R58 is the residue to study first on this face of D,D-heptose 1,7-bisphosphate phosphatase. This arginine carries a positive charge on a long, partly greasy side chain, so a binder can pair with its charge or lie against its length. Around it sit P94 and E95, a second arginine (R101), the aromatic rings of Y20 and Y60, and a lysine-rich stretch, K128 and K129. Structures and outcomes here are all computed, not measured, and the binding predictions may be mistaken.

Target sequence: MSPKAIFFDRDDTLIKDKNYMYQIKDLEFVHDAIKTLKYLQEANYLLFIVTNQSGIGRGYFTEKDMHNFHQALLTELEKHQINIQEIAFCPHRPEDKCQCRKPSPLLINKLCEKYNIDKSLSYMVGDKKSDIEAGKNAGLKTIQIIDHDLAKLMKQL

Starting binder sequence: MELFEDLKEELERAGLKVEAYEPDPNIDGLLEVEYRGGEEVQREVVRRVLEIVKRRGYARTSKIEVRPNGKHVQVAIKSPDMHILVVIKKEPEQ

Folding the sequences together gives this model.
């Protein structure tokens, strides 16, 4: 039986956006993010993060800097017994016209193939139109986050 | 965006190298400002950005945040209908 999953945007969905964040001191989870992720994991969703990180393409920080930041994020979640299956990212600027930057479904589709995800039971969750478009383009259900209202997933899912 | 154009023009007139870039979706205008010199020059550039925002009448209607971000400093000017980011970075060494 193919697993169901939730694909999350990172910035202003799970953690507060501070523009081009890469330093661990800037890591701050949105209120109820931990509680919501824990609930969804207990409901048998695999959890993924799919993020656009143009700061790499702009030269503001490196891919290594981002991986260090993500390691801190994952370590904090592990303290709460929350497992993010994989974090996928696009390093490009909008003007680079790449194939992976949301609203392209490419990163979502690659994860779905890799983990044999049942798209019909799965969601893309994000705060931007590009997140919703990426989810729709991948054939997923979508939920848009408005003003960090992530906790609503515990009622809807 | 009148503030975005004013910032670019005034900083260029002050002799700084200023480039405007296509912003990410959550940002309405992105300027990169390059300077030569040390931290004193960086602080002067920040001060000039803040002075322009204040003189142009945006200080009361906007949240203004100056945030060090590793090798550069960011000045975010944000209101309900505007989000401008000015990235202040040192000119690359030869």
């Amino acid at each position: 039986m193919s697993p169901k999953a939730i694909f999350f945007d990172r910035d202003d969905t799970l953690i507060k956006d501070k523009n081009y964040m890469y330093q661990i001191k800037d890591l701050e989870f949105v209120h109820d993010a931990i509680k919501t992720l824990k609930y969804l994991q207990e409901a048998n969703y695999l959890l993924f993060i799919v993020t656009n990180q143009s700061g790499i393409g702009r030269g503001y920080f490196t891919e290594k800097d981002m991986h260090n930041f993500h390691q801190a994020l994952l370590t904090e979640l592990e303290k709460h017994q929350i497992n993010i299956q994989e974090i996928a990212f696009c390093p490009h600027r909008p003007e680079d016209k790449c194939q992976c930057r949301k609203p392209s479904p490419l990163l979502i589709n690659k994860l779905c193939e890799k983990y044999n995800i049942d798209k019909s039971l799965s969601y893309m969750v994000g705060d931007k139109k590009s997140d919703i478009e990426a989810g729709k383009n991948a054939g997923l259900k979508t939920i848009q986050i408005i003003d960090h209202d992530l906790a609503k997933l515990m009622k809807q899912l | 965006m009148e503030l975005f154009e004013d910032l670019k023009e005034e900083l260029e007139r002050a002799g700084l190298k200023v480039e405007a870039y296509e912003p990410d979706p959550n940002i309405d205008g992105l300027l990169e400002v390059e300077y030569r010199g040390g931290e004193e020059v960086q602080r002067e550039v920040v001060r000039r950005v803040l002075e322009i925002v204040k003189r142009r009448g945006y200080a009361r209607t906007s949240k203004i945040e100056v945030r060090p971000n590793g090798k550069h400093v960011q000045v975010a000017i944000k209101s309900p209908d505007m989000h401008i980011l000015v990235v202040i970075k040192k000119e690359p060494e030869q």

The starting binder, a 94-residue minibinder, places its D24 in a loop, where it forms salt bridges with the target's R58 and R101 and hydrogen bonds to Y20 and S54. Its strands supply the rest: L30 lies against R58, E32 hydrogen-bonds to Y60, R67 pairs with D26, N69 and Q74 hold the target's backbone at Y20 and N19, and L85 and V87 add nonpolar contact. Each variant below is built on the running best, which at first is this starting design. Try to guess each answer before reading it.

P25 sits in the binder's loop beside D24 and makes only light contact with the target's R101 and K128. What happens with P25E?

Prediction: the variant scores above the running best and replaces it, so P25E is carried forward. E25 now forms a salt bridge with K129. Nearby, Y21 gains contact with E95 and I27 with P94, while E22 loses its backbone hydrogen bond to R58 and D24 its hydrogen bond to Y20. A negative side chain probably suits this lysine-rich patch, though the neighboring shifts may contribute.

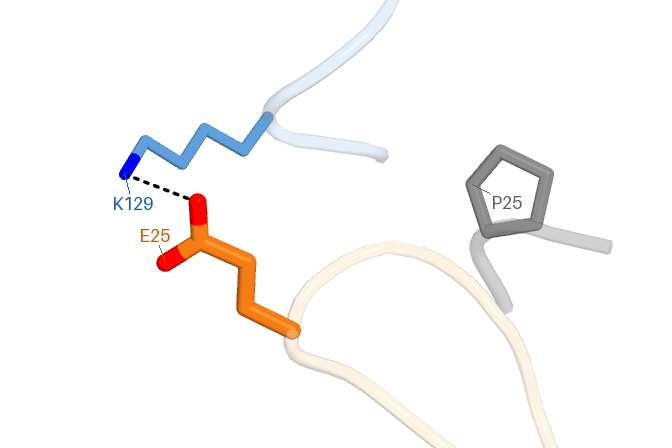
P25E, with the old binder laid onto the new pose: old side chain gray, new one orange, and the target's K129 blue. Throughout, dashed lines are the polar contacts of just the one model drawn; the discussion ignores those that don't recur across predictions.

T61, also in a loop, has no steady contact with the target. Does T61S matter?

Prediction: it scores level with the running best, which stays as it was. S61 has no steady target contact either. Swapping one small hydroxyl-bearing residue for another, away from the interface, probably changes little.

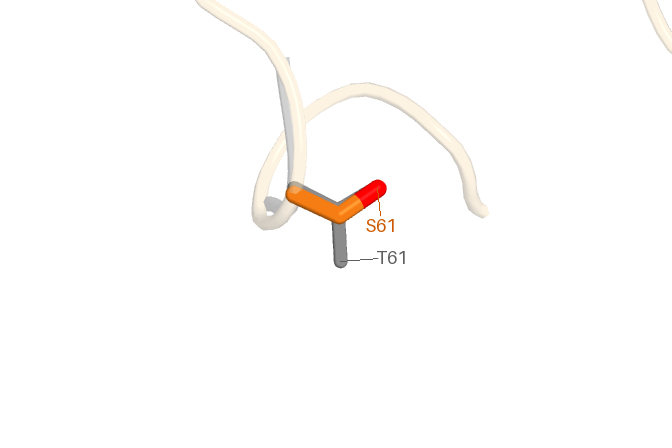
T61S, with no target residue close enough to be drawn.

Q74, on strand 4, uses its side chain to hydrogen-bond to the target's backbone at N19. What if that polar group is exchanged for a nonpolar one, as in Q74L?

Prediction: level again, and the mutation is not kept. L74 rests against N19 and Y20, and the binder's N69 gains contact with Y22. Nonpolar contact may roughly repay the lost hydrogen bond.

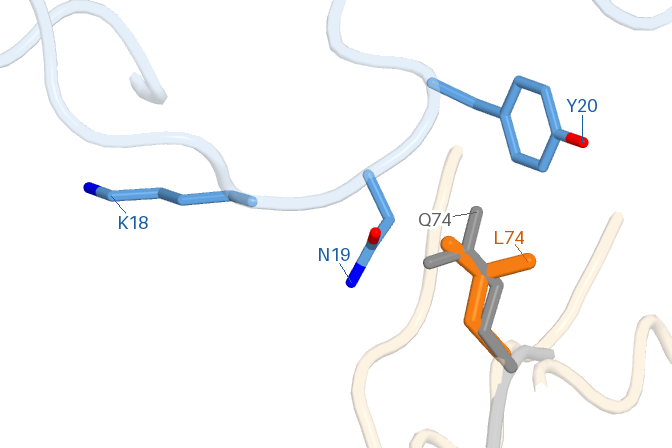
Q74L, shown with the target's K18, N19 and Y20.

N26 follows E25 in the loop and lightly touches the target's K128, K129 and S130. How does N26T fare?

Prediction: this variant scores below the running best, so N26 stays. T26 does make firmer contact with K128, but E25 loses its salt bridge with K129, and Y21 and I27 lose their contacts with E95 and P94. E22 and D24 regain the hydrogen bonds to R58 and Y20 that they made in the starting design. The lost charge pair is a likely part of the cost, though the contacts cannot separate it from the other shifts.

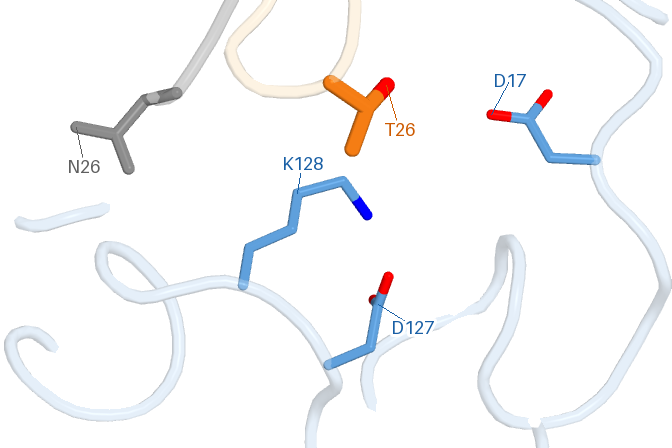
N26T, with the old binder laid onto the new pose, near the target's D17, D127 and K128.

V87, on strand 5, lies against the ring of the target's Y60. Would a slightly larger side chain, V87I, change the result?

Prediction: there is no real difference, and the running best stands. I87 keeps the contact with Y60 and adds one with Y20. The extra bulk seems to be accommodated, but the added contact brings no predicted gain.

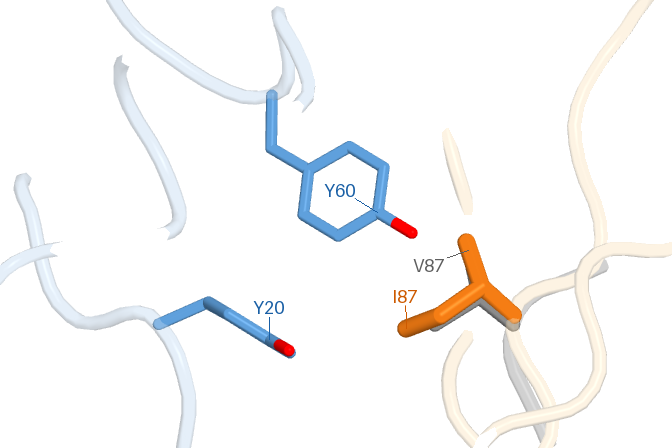
V87I, beside the target's Y20 and Y60.

L30, on strand 2, lies against the target's R58. What does the polar mutation L30Q do?

Prediction: the score falls below that of the running best, and L30 remains. Q30 hydrogen-bonds to Y20 but gives up the contact with R58. The loop shifts too: E22 regains its backbone hydrogen bond to R58 and its contact with P94, and sits near the like-charged E95, while E25 loses its salt bridge with K129 and Y21 and I27 lose their contacts. One hydrogen bond may not make up for the nonpolar contact given up here.

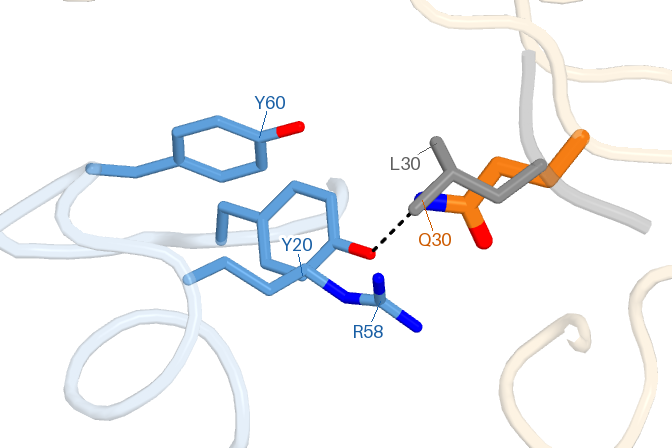
L30Q, with the target's Y20, R58 and Y60.

Return to V87, which touches Y60. What if the replacement is a full aromatic ring, V87F?

Prediction: it scores below the running best, and V87 is retained. F87 touches both Y20 and Y60, just as isoleucine does, but the binder's H72 loses its own contact with Y60. The ring is probably too large to share this space with H72.

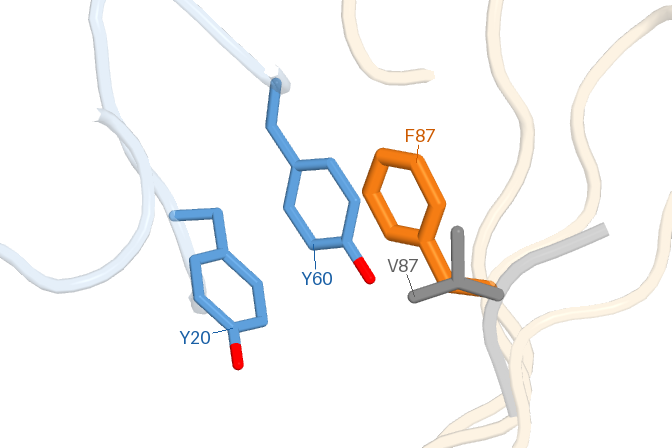
V87F, beside the target's Y20 and Y60.

N69, on strand 3, hydrogen-bonds through its side chain to the target's backbone at Y20. What follows from N69I?

Prediction: below the running best, so the asparagine stays. I69 makes nonpolar contact with Y20 and Y60, and the backbone of the binder's G70 gains a hydrogen bond to Y22. Even so, isoleucine's side chain cannot hydrogen-bond, and losing that link to Y20 probably costs more than the new contacts return.

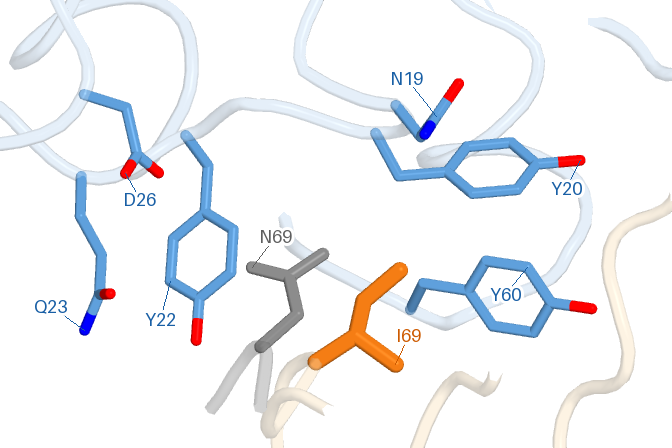
N69I, surrounded by the target's N19, Y20, Y22, Q23, D26 and Y60.

Position 30 comes up again, with L30 still against R58. This time the mutation is L30Y, a ring that carries a hydroxyl. Where does it land?

Prediction: about level with the running best, and not adopted. Y30 keeps its contact with R58 and adds hydrogen bonds to R58 and Y60. The loop shifts just as it does with L30Q, including the loss of E25's salt bridge with K129. Because those shifts are shared, the better showing than glutamine's probably comes from the side chain at position 30, where an aromatic ring keeps hold of R58.

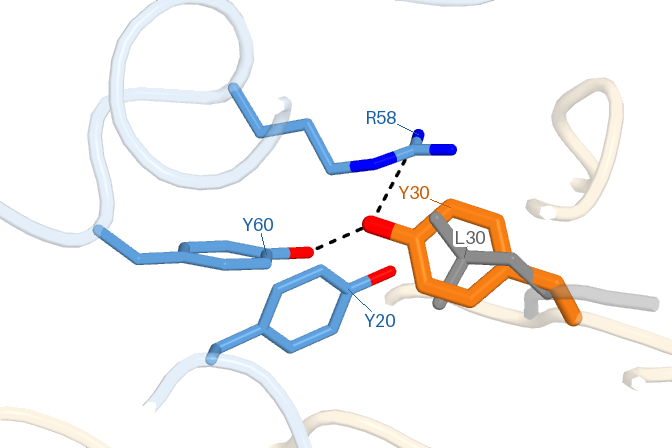
L30Y, with the target's Y20, R58 and Y60.

Now take the same ring without the hydroxyl. L30 still touches R58; what does L30F do?

Prediction: L30F scores above the running best and becomes part of it, alongside P25E. F30 lies against Y20, R58 and Y60 together. The loop shifts are the same as with glutamine and tyrosine, so they do not explain the difference among the three. A wholly nonpolar ring probably suits this spot between two tyrosines and the arginine's long side chain.

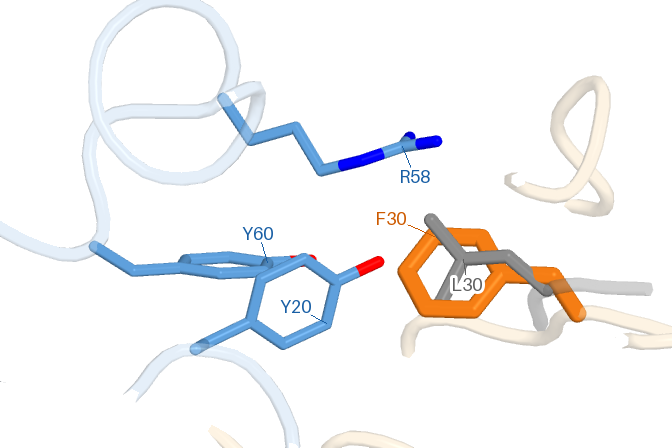
L30F, with the target's Y20, R58 and Y60.

In the new running best, Q74 hydrogen-bonds to the target's backbone at both K18 and N19. What happens if the side chain becomes shorter and negatively charged, as in Q74D?

Prediction: the variant scores far below the running best, and Q74 stays. D74 makes only slight contact with N19 and Y20, and the binder's L85 loses its contact with N19. Leucine at this position replaces the hydrogen bond with nonpolar contact; aspartate, being shorter and charged, appears to supply neither.

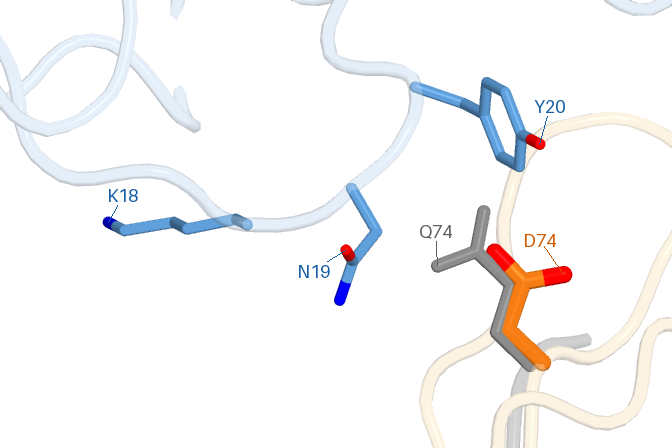
Q74D, near the target's K18, N19 and Y20.

P23 sits in the loop between E22 and D24, lightly touching the target's R58 and P94. What is the effect of P23I?

Prediction: far below the running best; the proline is kept. I23 has no steady target contact. E22 loses its backbone hydrogen bond to R58 and its contact with P94, and D24 loses its salt bridge with R58. Losing that charge pair is a likely cause of much of the drop, although the contacts do not show why this mutation disturbs its neighbors.

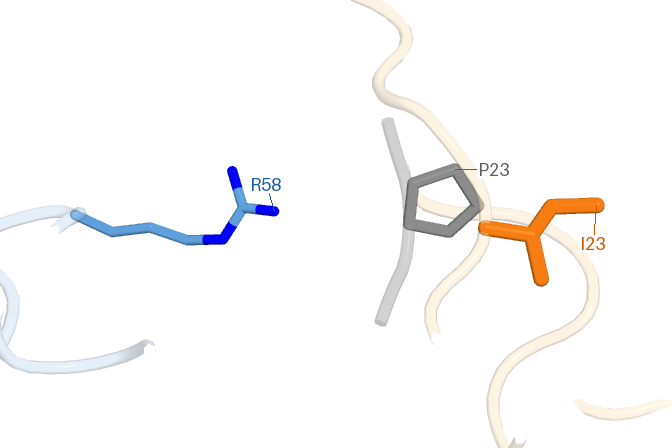
P23I, near the target's R58.

Y21, on strand 1, brushes the target's R58 and E95. How much is lost by trimming it to a small side chain, Y21A?

Prediction: hardly anything, since the variant scores level, and the running best is unchanged. A21 still touches R58 lightly. The tyrosine's ring probably contributes little here, as its contacts are slight to begin with.

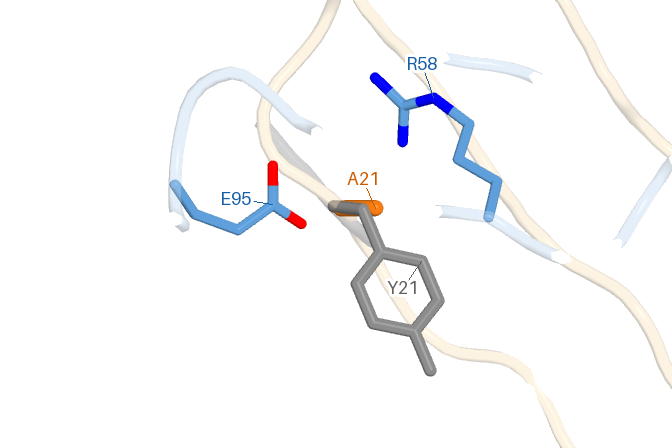
Y21A, near the target's R58 and E95.

D24 has salt bridges with the target's R58 and R101 and hydrogen bonds to Y20 and S54. What if a nonpolar ring takes its place, as in D24F?

Prediction: far below the running best, so D24 stays. F24 touches P94 instead. E25 picks up a salt bridge with R101, but E22 loses its backbone hydrogen bond to R58 and its contact with P94. Phenylalanine has no charge to offer the two arginines, which probably accounts for much of the loss.

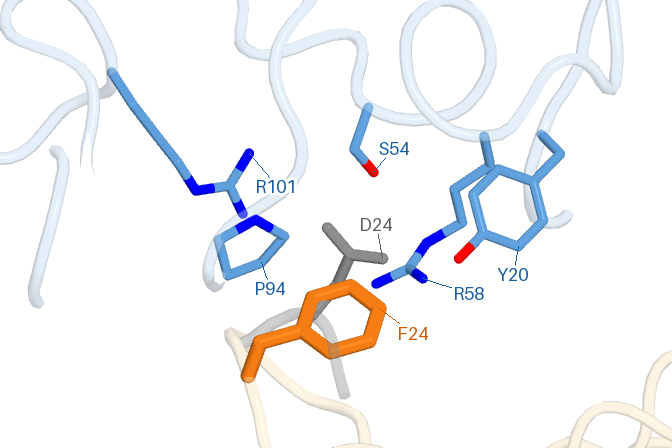
D24F, with the target's Y20, S54, R58, P94 and R101.

K89, on strand 5, has no steady contact with the target. Is it free to change to K89M?

Prediction: no; the variant scores far below the running best, and K89 remains. M89 only grazes Y60. Elsewhere, E22's backbone hydrogen bond moves from R58 to E95, E22 loses its contact with P94, Y21 gains contact with E95, and E25 gains a hydrogen bond to N52. These changes do not clearly explain so large a drop.

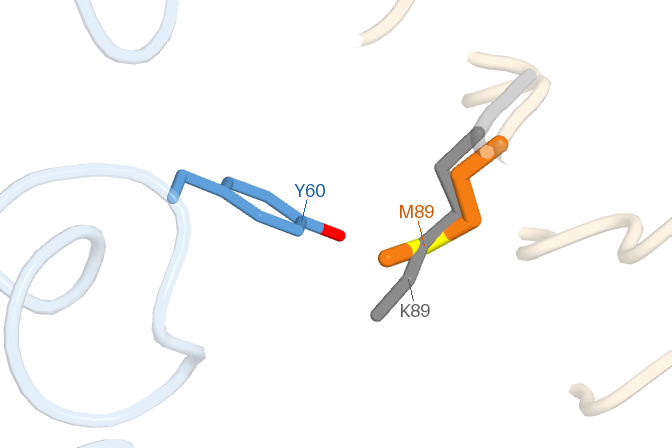
K89M, near the target's Y60.

The overall best is therefore the starting design with P25E+L30F, and it is predicted to score far above the start. In its modeled complex, E25 hydrogen-bonds to S130 and to the backbone of K129 and S130, while F30 touches Y20, R58 and Y60.

Final binder sequence: MELFEDLKEELERAGLKVEAYEPDENIDGFLEVEYRGGEEVQREVVRRVLEIVKRRGYARTSKIEVRPNGKHVQVAIKSPDMHILVVIKKEPEQ

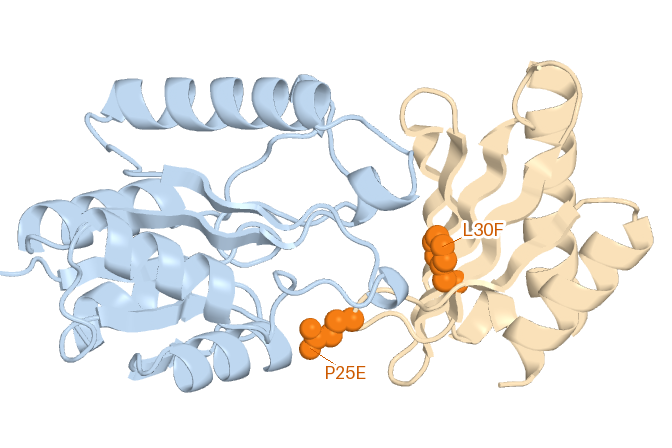
The whole final complex, with the target pale blue, the binder pale orange, and the side chains that differ from the start as orange spheres.

What does this target want from a binder? At the two arginines, R58 and R101, the predictions favor a negative side chain, and D24 fills that role; a nonpolar ring there is to be avoided. Glutamate at position 25 suits the stretch from K128 to S130, though its neighbors shift with it. Proline at 23 and asparagine at 26 are best kept, since the one replacement tried at each disturbs the loop.

Position 30 favors a nonpolar aromatic ring among Y20, R58 and Y60: phenylalanine does best, leucine and tyrosine come out level with each other, and glutamine trails. Position 87 accepts valine or isoleucine but not the bulk of phenylalanine. Along the target's backbone from K18 to Y20, N69 should stay polar, while position 74 tolerates glutamine or leucine but not aspartate.

E32, R67 and L85 also make contacts in the final model, but no variant tests them. Positions 21 and 61 appear tolerant of the changes tried. K89 is a caution: a residue without steady target contact can still matter to the prediction, for reasons the contacts leave open.